The target is small nuclear ribonucleoprotein Sm D2 from Cyperoideae: MEDDTNTKKEEEEFSTGPLSVLMMSVKNNTQVLINCRNNKKLLGRVRAFDRHCNMVLENVREMWTEVPKTGKGKKKALPVNKDRFISKMFLRGDSVIIVLRNPK

The starting nanobody, numbered sequentially like the target: QVQLVESGGGLVQAGGSLRLSCVVSGSTSNVLEMGWYRQAPGKQRELVAAIASDGGAQYVDSVKGRFTISKDNAKKTVYLQMNSLKPEDTADYFCNLLLLRGDLEQVWGQGTQVTVSS

In silico complex, binder last:
Amino acid sequence: MEDDTNTKKEEEEFSTGPLSVLMMSVKNNTQVLINCRNNKKLLGRVRAFDRHCNMVLENVREMWTEVPKTGKGKKKALPVNKDRFISKMFLRGDSVIIVLRNPK
Amino acid sequence: QVQLVESGGGLVQAGGSLRLSCVVSGSTSNVLEMGWYRQAPGKQRELVAAIASDGGAQYVDSVKGRFTISKDNAKKTVYLQMNSLKPEDTADYFCNLLLLRGDLEQVWGQGTQVTVSS
């Protein structure tokens, strides 16, 4: 419909601007990989976002690495990869360091 | 088993440049992300840059315009070109690989030291 020029202009702005990675996830139902300040990674789909990178994510796999504590000075613990599934979550934009598209 | 070997660190004067390399050896599968992290003495390890399997790259604000992450899939190598280095870039730099092989798996390298003198 020709009368949706404002919506199309917003869509073009988000398609080419710094938020385009998030917009593509919303439009194409594709995953993004988000690196957060606590060295956690989120793999999920963006349902909604705003200009401050606050976002609602769905079908999220949260991933991190832990180093278990052991006896002091004797043996070094090996890192342990951990994850969990979160069906839906809100993510504050100030927790986001970088966002990458997952092409699959 | 997947292993990561970093190289290219060293001592450099402020304003100088270094290029770090991270070679992936061993068995490989679906890579989602490769990244560089750094850790200064007494601080937590922090993300510097990451590159997705499709070549899309992102950087933390403190290195944008100065650092470039890239990869060479044929050589199974990821690079970090570091230009206009500052003393605050001094840190141990680590390569990180995120794989999906039935389950998600992260692999870390042993690190390469970068020291920027003023």
């Amino acid at each position: 419909m020709e009368d949706d020029t404002n919506t199309k202009k917003e869509e073009e702005e988000f398609s080419t601007g710094p938020l385009s990675v998030l917009m593509m996830s919303v439009k194409n139902n594709t995953q993004v990989l988000i690196n957060c300040r606590n060295n956690k990674k989120l793999l999920g789909r963006v349902r909604a976002f705003d200009r401050h990178c606050n976002m609602v994510l769905e079908n999220v796999r949260e991933m991190w690495t832990e180093v278990p504590k052991t006896g002091k000075g004797k043996k070094k613990a090996l890192p342990v990869n951990k994850d969990r599934f979160i069906s839906k979550m809100f993510l504050r934009g100030d927790s986001v360091i970088i966002v990458l598209r997952n092409p699959k | 088993q997947v292993q990561l070997v970093e190289s290219g660190g060293g001592l450099v004067q402020a304003g100088g440049s270094l290029r770090l390399s991270c070679v992936v050896s061993g068995s490989t599968s679906n890579v989602l992300e490769m990244g560089w992290y750094r850790q200064a003495p007494g601080k937590q390890r922090e993300l510097v840059a990451a590159i997705a399997s499709d070549g899309g790259a992102q950087y933390v604000d403190s290195v944008k315009g100065r650092f470039t992450i890239s990869k060479d899939n044929a050589k199974k190598t990821v690079y970090l070109q570091m230009n206009s280095l500052k003393p605050e870039d001094t840190a141990d730099y680590f390569c990180n690989l995120l794989l999906l092989r039935g389950d998600l798996e992260q692999v870390w390298g042993q690190g390469t030291q970068v020291t920027v003198s003023s």

All structures and effects here are computed, not measured, and come from comparing predicted interfaces.

## Mutant 1

The substitutions are Q58→Y/L104→I. The binder's Q58, in CDR2, rests on target I98 and L100, and its L104, in CDR3, on target R61 and M63. The predicted result is a loss of affinity. The model cannot place this mutant confidently, so no contacts explain the loss, and the starting sequence remains the working design.

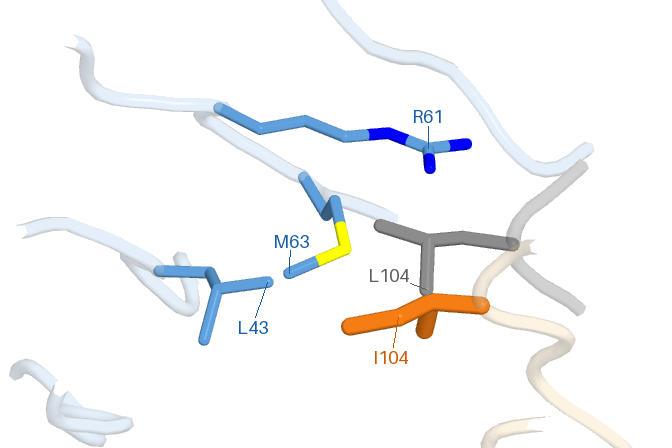
L104→I beside target L43, R61 and M63, with the old side chain gray, the new one orange and the target blue. These views use one predicted model apiece and draw its polar contacts as dashes; the description keeps to bonds found in a majority of the models.

## Mutant 2

In L32→R/Q58→L/L98→A/E105→Q, the main contacts at stake are binder Q58's and those of binder L98 with target L33 and M63. The other two residues only graze the target. This mutant is expected to bind worse. No reliable pose emerges, and the substitutions are dropped.

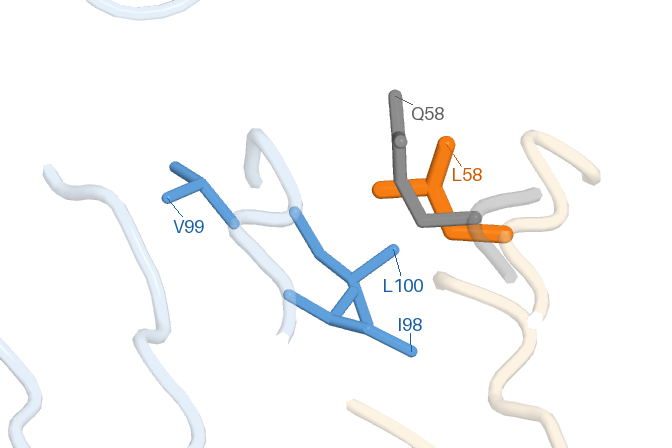
Q58→L near target I98, V99 and L100.

## Mutant 3

A57→V/Y59→F/D103→G/L104→K changes two peripheral CDR2 residues, along with L104 and D103, which pairs with target R61 but lies near the like-charged target D83. Predicted affinity stays about the same, so the working design stands. The salt bridge and position 104's packing disappear, while binder L32 gains contact with target L33. Relief from charge repulsion may offset some of the loss.

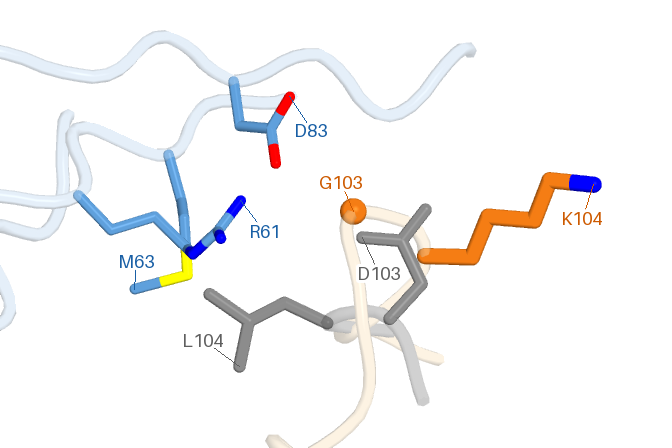
L104→K and D103→G with target R61, M63 and D83.

## Mutant 4

D54→L/G56→A/A57→Y/L104→I alters L104 and three CDR2 residues: D54 lies against target P103, G56 brushes target L100, and A57 makes no lasting contact. According to the model, binding decreases. The pose is too uncertain to suggest why, and the mutant is set aside.

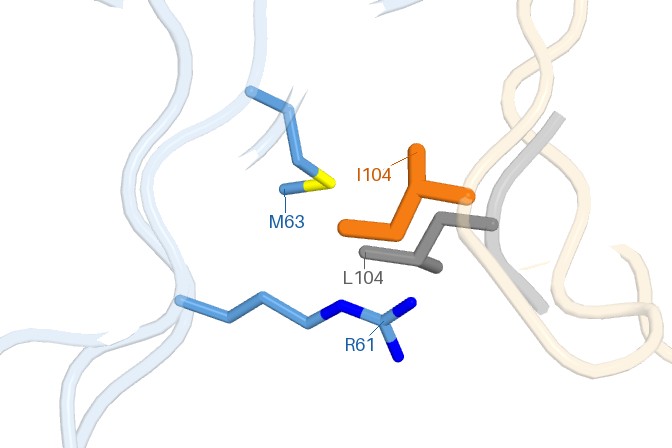
L104→I laid onto the earlier pose, by target R61 and M63.

## Mutant 5

In I51→L/G56→S/L98→S, only binder L98 has substantial contacts, with target L33 and M63. The mutant is predicted to bind much like the working design, which stays. Binder S98 and N96 both form hydrogen bonds to target K41, plausibly compensating for the lost hydrophobic packing.

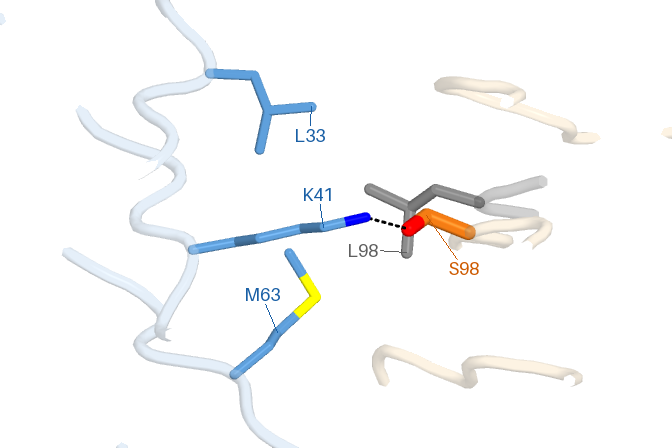
L98→S among target L33, K41 and M63.

## Mutant 6

A52→Y/Q58→K replaces two CDR2 residues that lie against target L100, with Q58 also touching target I98. In the prediction it performs worse and is discarded. There is no dependable pose, though a bulky ring and a charge may fit poorly on this hydrophobic strand.

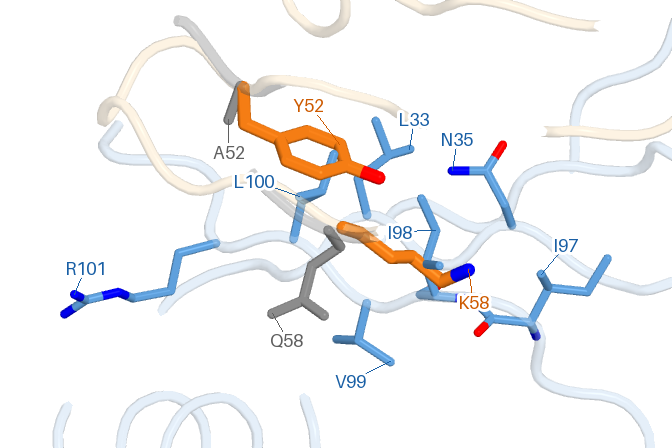
Q58→K and A52→Y laid onto the earlier pose, near target I98 and L100.

## Mutant 7

L32→Y/E33→Q/L104→M/Q106→H reaches two polar contact sites. Binder E33 forms a salt bridge with target K41, hydrogen-bonds to N35 and packs against L33 and L100. Binder Q106 touches target K41 and hydrogen-bonds to T65 and N81. Computed affinity falls. Without a trustworthy pose the cause stays open, and nothing is kept.

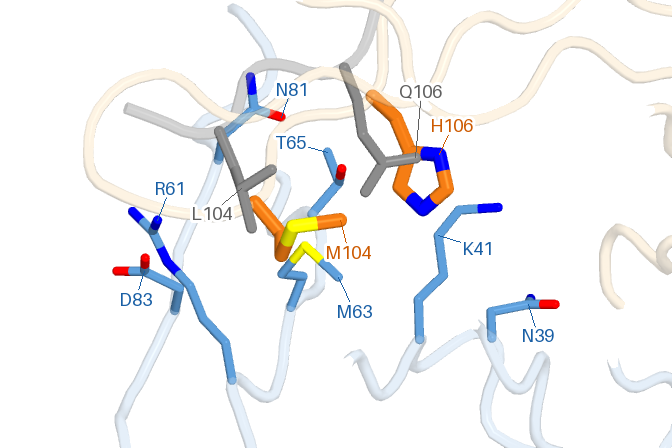
L104→M and Q106→H laid onto the earlier pose, near target K41, M63 and T65.

## Mutant 8

E33→Q/S53→R/D103→R/Q106→E revisits those two sites, reverses the charge facing target R61 and D83, and replaces a serine grazing target P103. This mutant is expected to bind far better and becomes the working design.

Binder Q33 keeps the packing and the hydrogen bond to target N35. The salt bridge with target K41 passes to E106, which also bonds to target T65 and rests on M63. Binder R103 hydrogen-bonds to the backbone of target N81, while R53 makes only glancing contact. Moving the acid to CDR3 may pair it better with the lysine, but no substitution is tested alone.

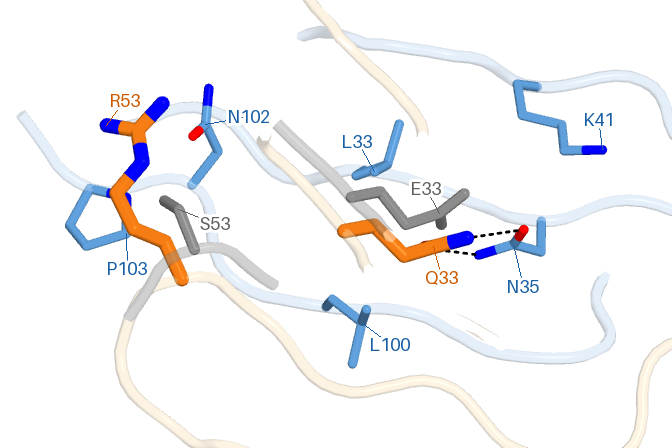
E33→Q and S53→R with target N35, K41, L100 and P103.

## Mutant 9

The next mutant is L32→F/D54→N/L104→I. In the working design, L32 packs against target L43, D54 pairs with target R101, and L104 sits on target M63. Predicted affinity drops sharply, and the mutant is rejected. No confident placement is found, although losing the salt bridge could contribute.

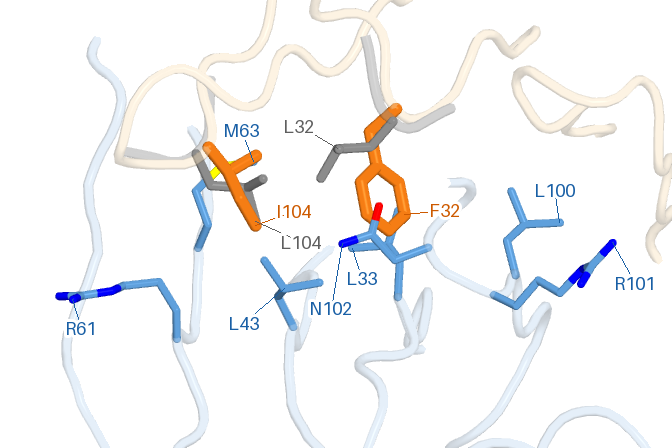
L104→I and L32→F around target L33, L43 and M63.

## Mutant 10

A52→Y/G56→Y/Q58→K enlarges three CDR2 residues that touch or brush target L100. The model indicates a large decrease in binding, so none is retained. The pose is unresolved, but crowding is plausible, as with the same pair at 52 and 58 in mutant 6.

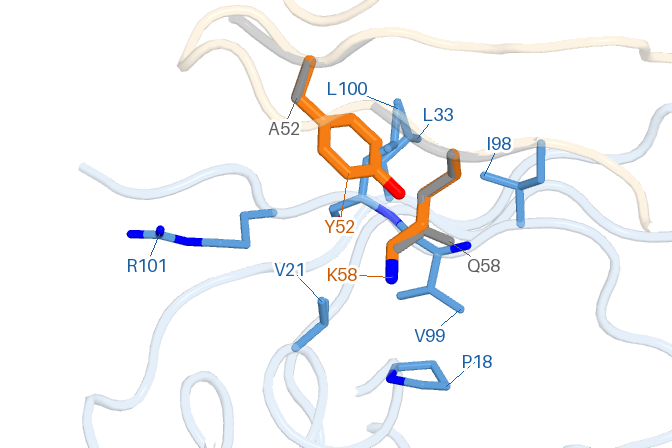
A52→Y and Q58→K laid onto the earlier pose, near target I98, V99 and L100.

## Mutant 11

D54→T/Q58→V/R103→E replaces the binder's partners for target R101, for I98 and L100, and for the N81 backbone. It is predicted to bind far worse than the working design and is dropped. With no reliable pose, we can only note that, like mutant 9, it removes the acid at 54.

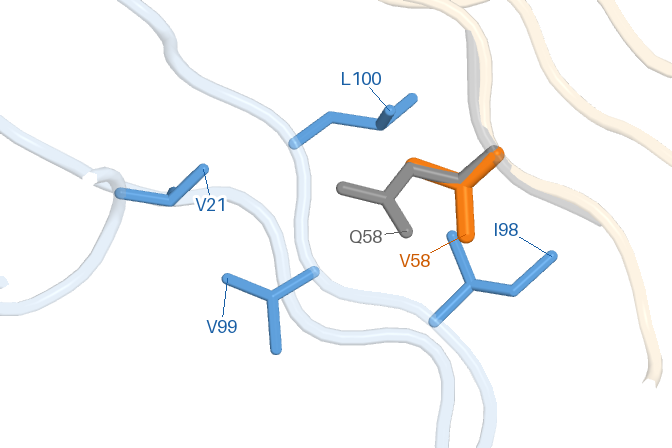
Q58→V laid onto the earlier pose, near target V21, I98 and L100.

## Mutant 12

In Q33→E/A52→G/L98→I/L100→A, binder Q33 bonds to target N35 and A52 touches target L100. Binder L98 contacts target L33 and K41, and binder L100 contacts target R61. The mutant fares worse in the prediction and is not kept. E33 does not recover its salt bridge, and binder I98 adds contact with target M63. G52 and A100 largely lose their packing, so shortening these side chains may be the cost.

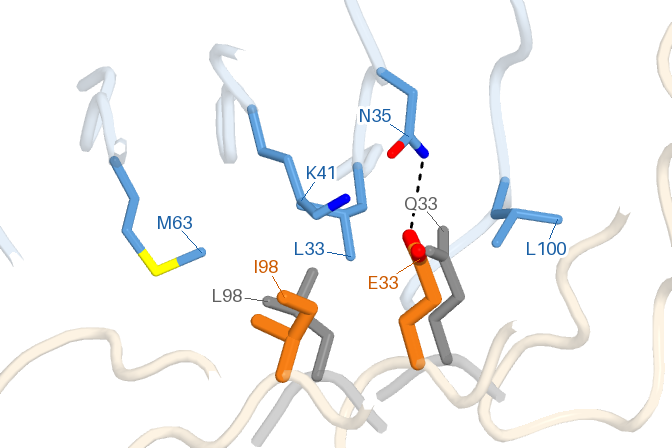
Q33→E and L98→I with target L33, N35, K41 and M63.

## Mutant 13

T28→I/L32→I/L104→I changes a noncontacting threonine and the leucines on target L43 and M63. Computed affinity rises, giving a new working design. Binder I32 now meets target L33 and N102, while I104 spans target L43 and M63. Binder L100 moves from target R61 to L43, and A50 reaches target I98. Hydrophobic packing probably improves. Since I104 also appeared in three losing mutants, its value may depend on the accompanying residues.

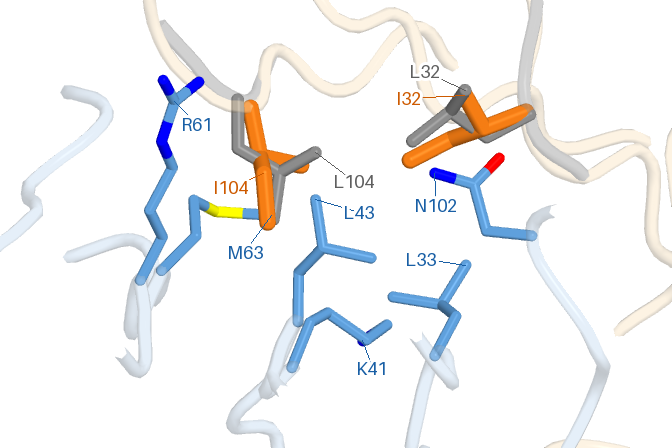
L104→I and L32→I with target L33, L43, M63 and N102.

## Mutant 14

N30→S/V31→I/Q58→Y changes two CDR1 residues without steady contacts and the glutamine on target I98 and L100. Binding is expected to improve, and all three carry forward. The pose shifts: Y58 covers target I97 and I98, and binder R45 and E106 make backbone hydrogen bonds with target N39 and N81, while a few packing contacts are lost. The ring may suit the two isoleucines in this pose, although the same substitution was part of mutant 1's loss.

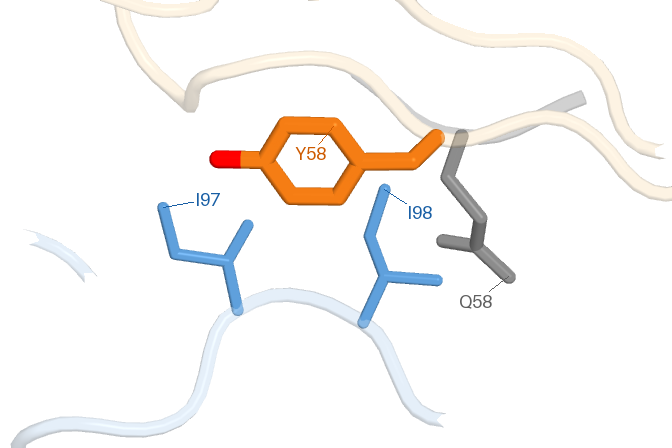
Q58→Y beside target I97 and I98, with the old binder laid onto the new pose.

## Mutant 15

S29→L/L99→I alters a CDR1 and a CDR3 residue, neither in steady contact with the target. Predicted affinity is higher, and this becomes the working design. The new residues make no steady contact either, so the effect is presumably indirect, perhaps through loop shape. Binder Y37 and L100 gain packing on target N39 and K104, and I104 gains a backbone hydrogen bond to target R61. Two other packing contacts fade.

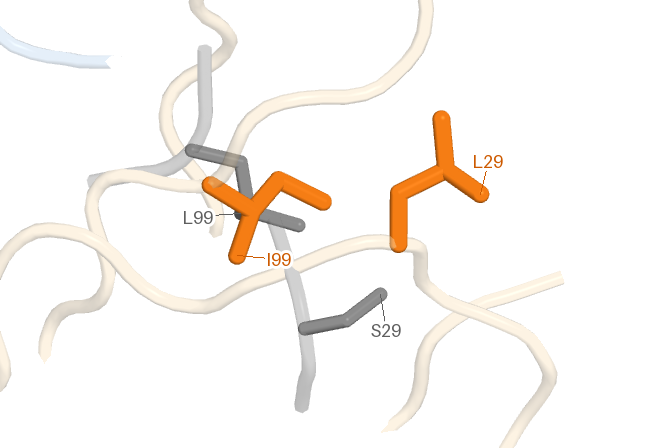
S29→L and L99→I, with no target residue close enough to draw.

## Mutant 16

In S30→G/I32→M/A50→V, binder I32 rests on target P103, while S30 and A50 skim target K104 and I98. According to the model, binding decreases greatly, so the working design stays. M32 keeps its contact, and V50 packs against target I98. However, binder Y58 leaves target I97, and the new contacts of binder L100 and I104 vanish. The binder may sit less favorably, though gains elsewhere make the size of the drop hard to explain.

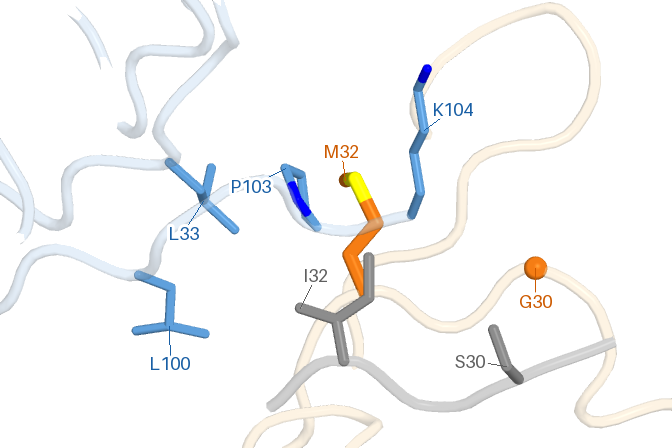
I32→M and S30→G near target P103 and K104.

## Mutant 17

Q33→L/Y58→Q/R103→E replaces the hydrogen-bond partner of target N35, the ring on target I97 and I98, and an arginine now near the like-charged target R61. The mutant is predicted to bind far worse and is rejected. No credible pose emerges. Losing the hydrogen bond and ring may outweigh any charge relief.

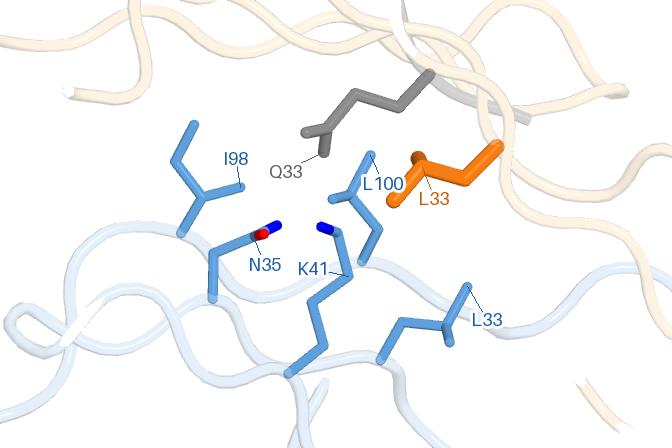
Q33→L among target L33, N35, K41 and L100.

## What the target favors

The best design overall is mutant 15, which combines the substitutions of mutants 8, 13, 14 and 15. It has a confidently modelled interface and far better predicted binding than the start.

Its sequence: QVQLVESGGGLVQAGGSLRLSCVVSGSILSIIQMGWYRQAPGKQRELVAAIARDGGAYYVDSVKGRFTISKDNAKKTVYLQMNSLKPEDTADYFCNLLILRGRIEEVWGQGTQVTVSS

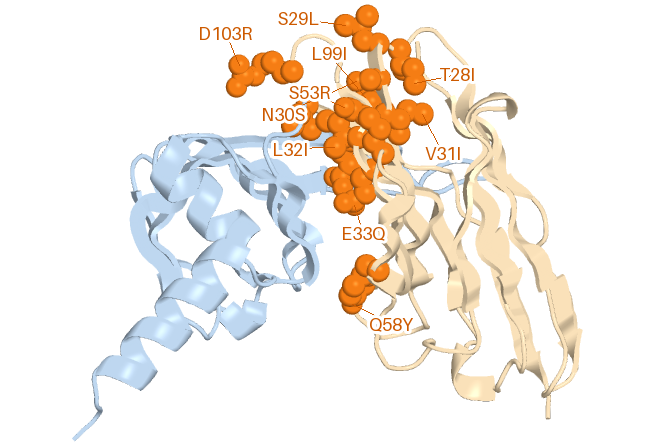
The final complex, with the target pale blue, the binder pale orange and side chains that differ from the start as orange spheres.

The predictions favor a polar network around target K41: an acid at binder 106 that pairs with the lysine and bonds to target T65, supported by framework Y37 and W108. At binder 33 they favor a neutral amide that bonds to target N35.

Around this network they favor hydrophobic packing, with tyrosine at binder 58 and framework L47 on the target's I97–I98 stretch. Isoleucine at binder 104 covers target L43 and M63, isoleucine at 32 meets target P103, and leucines at 98 and 100 lie against target K41 and K104.

The predictions disfavor bulky residues at binder 52 combined with lysine at 58, aromatics at 32, removing the acid at 54, and glutamate at 103. Each was tried only alongside other substitutions, so these cautions apply most firmly to the combinations tested.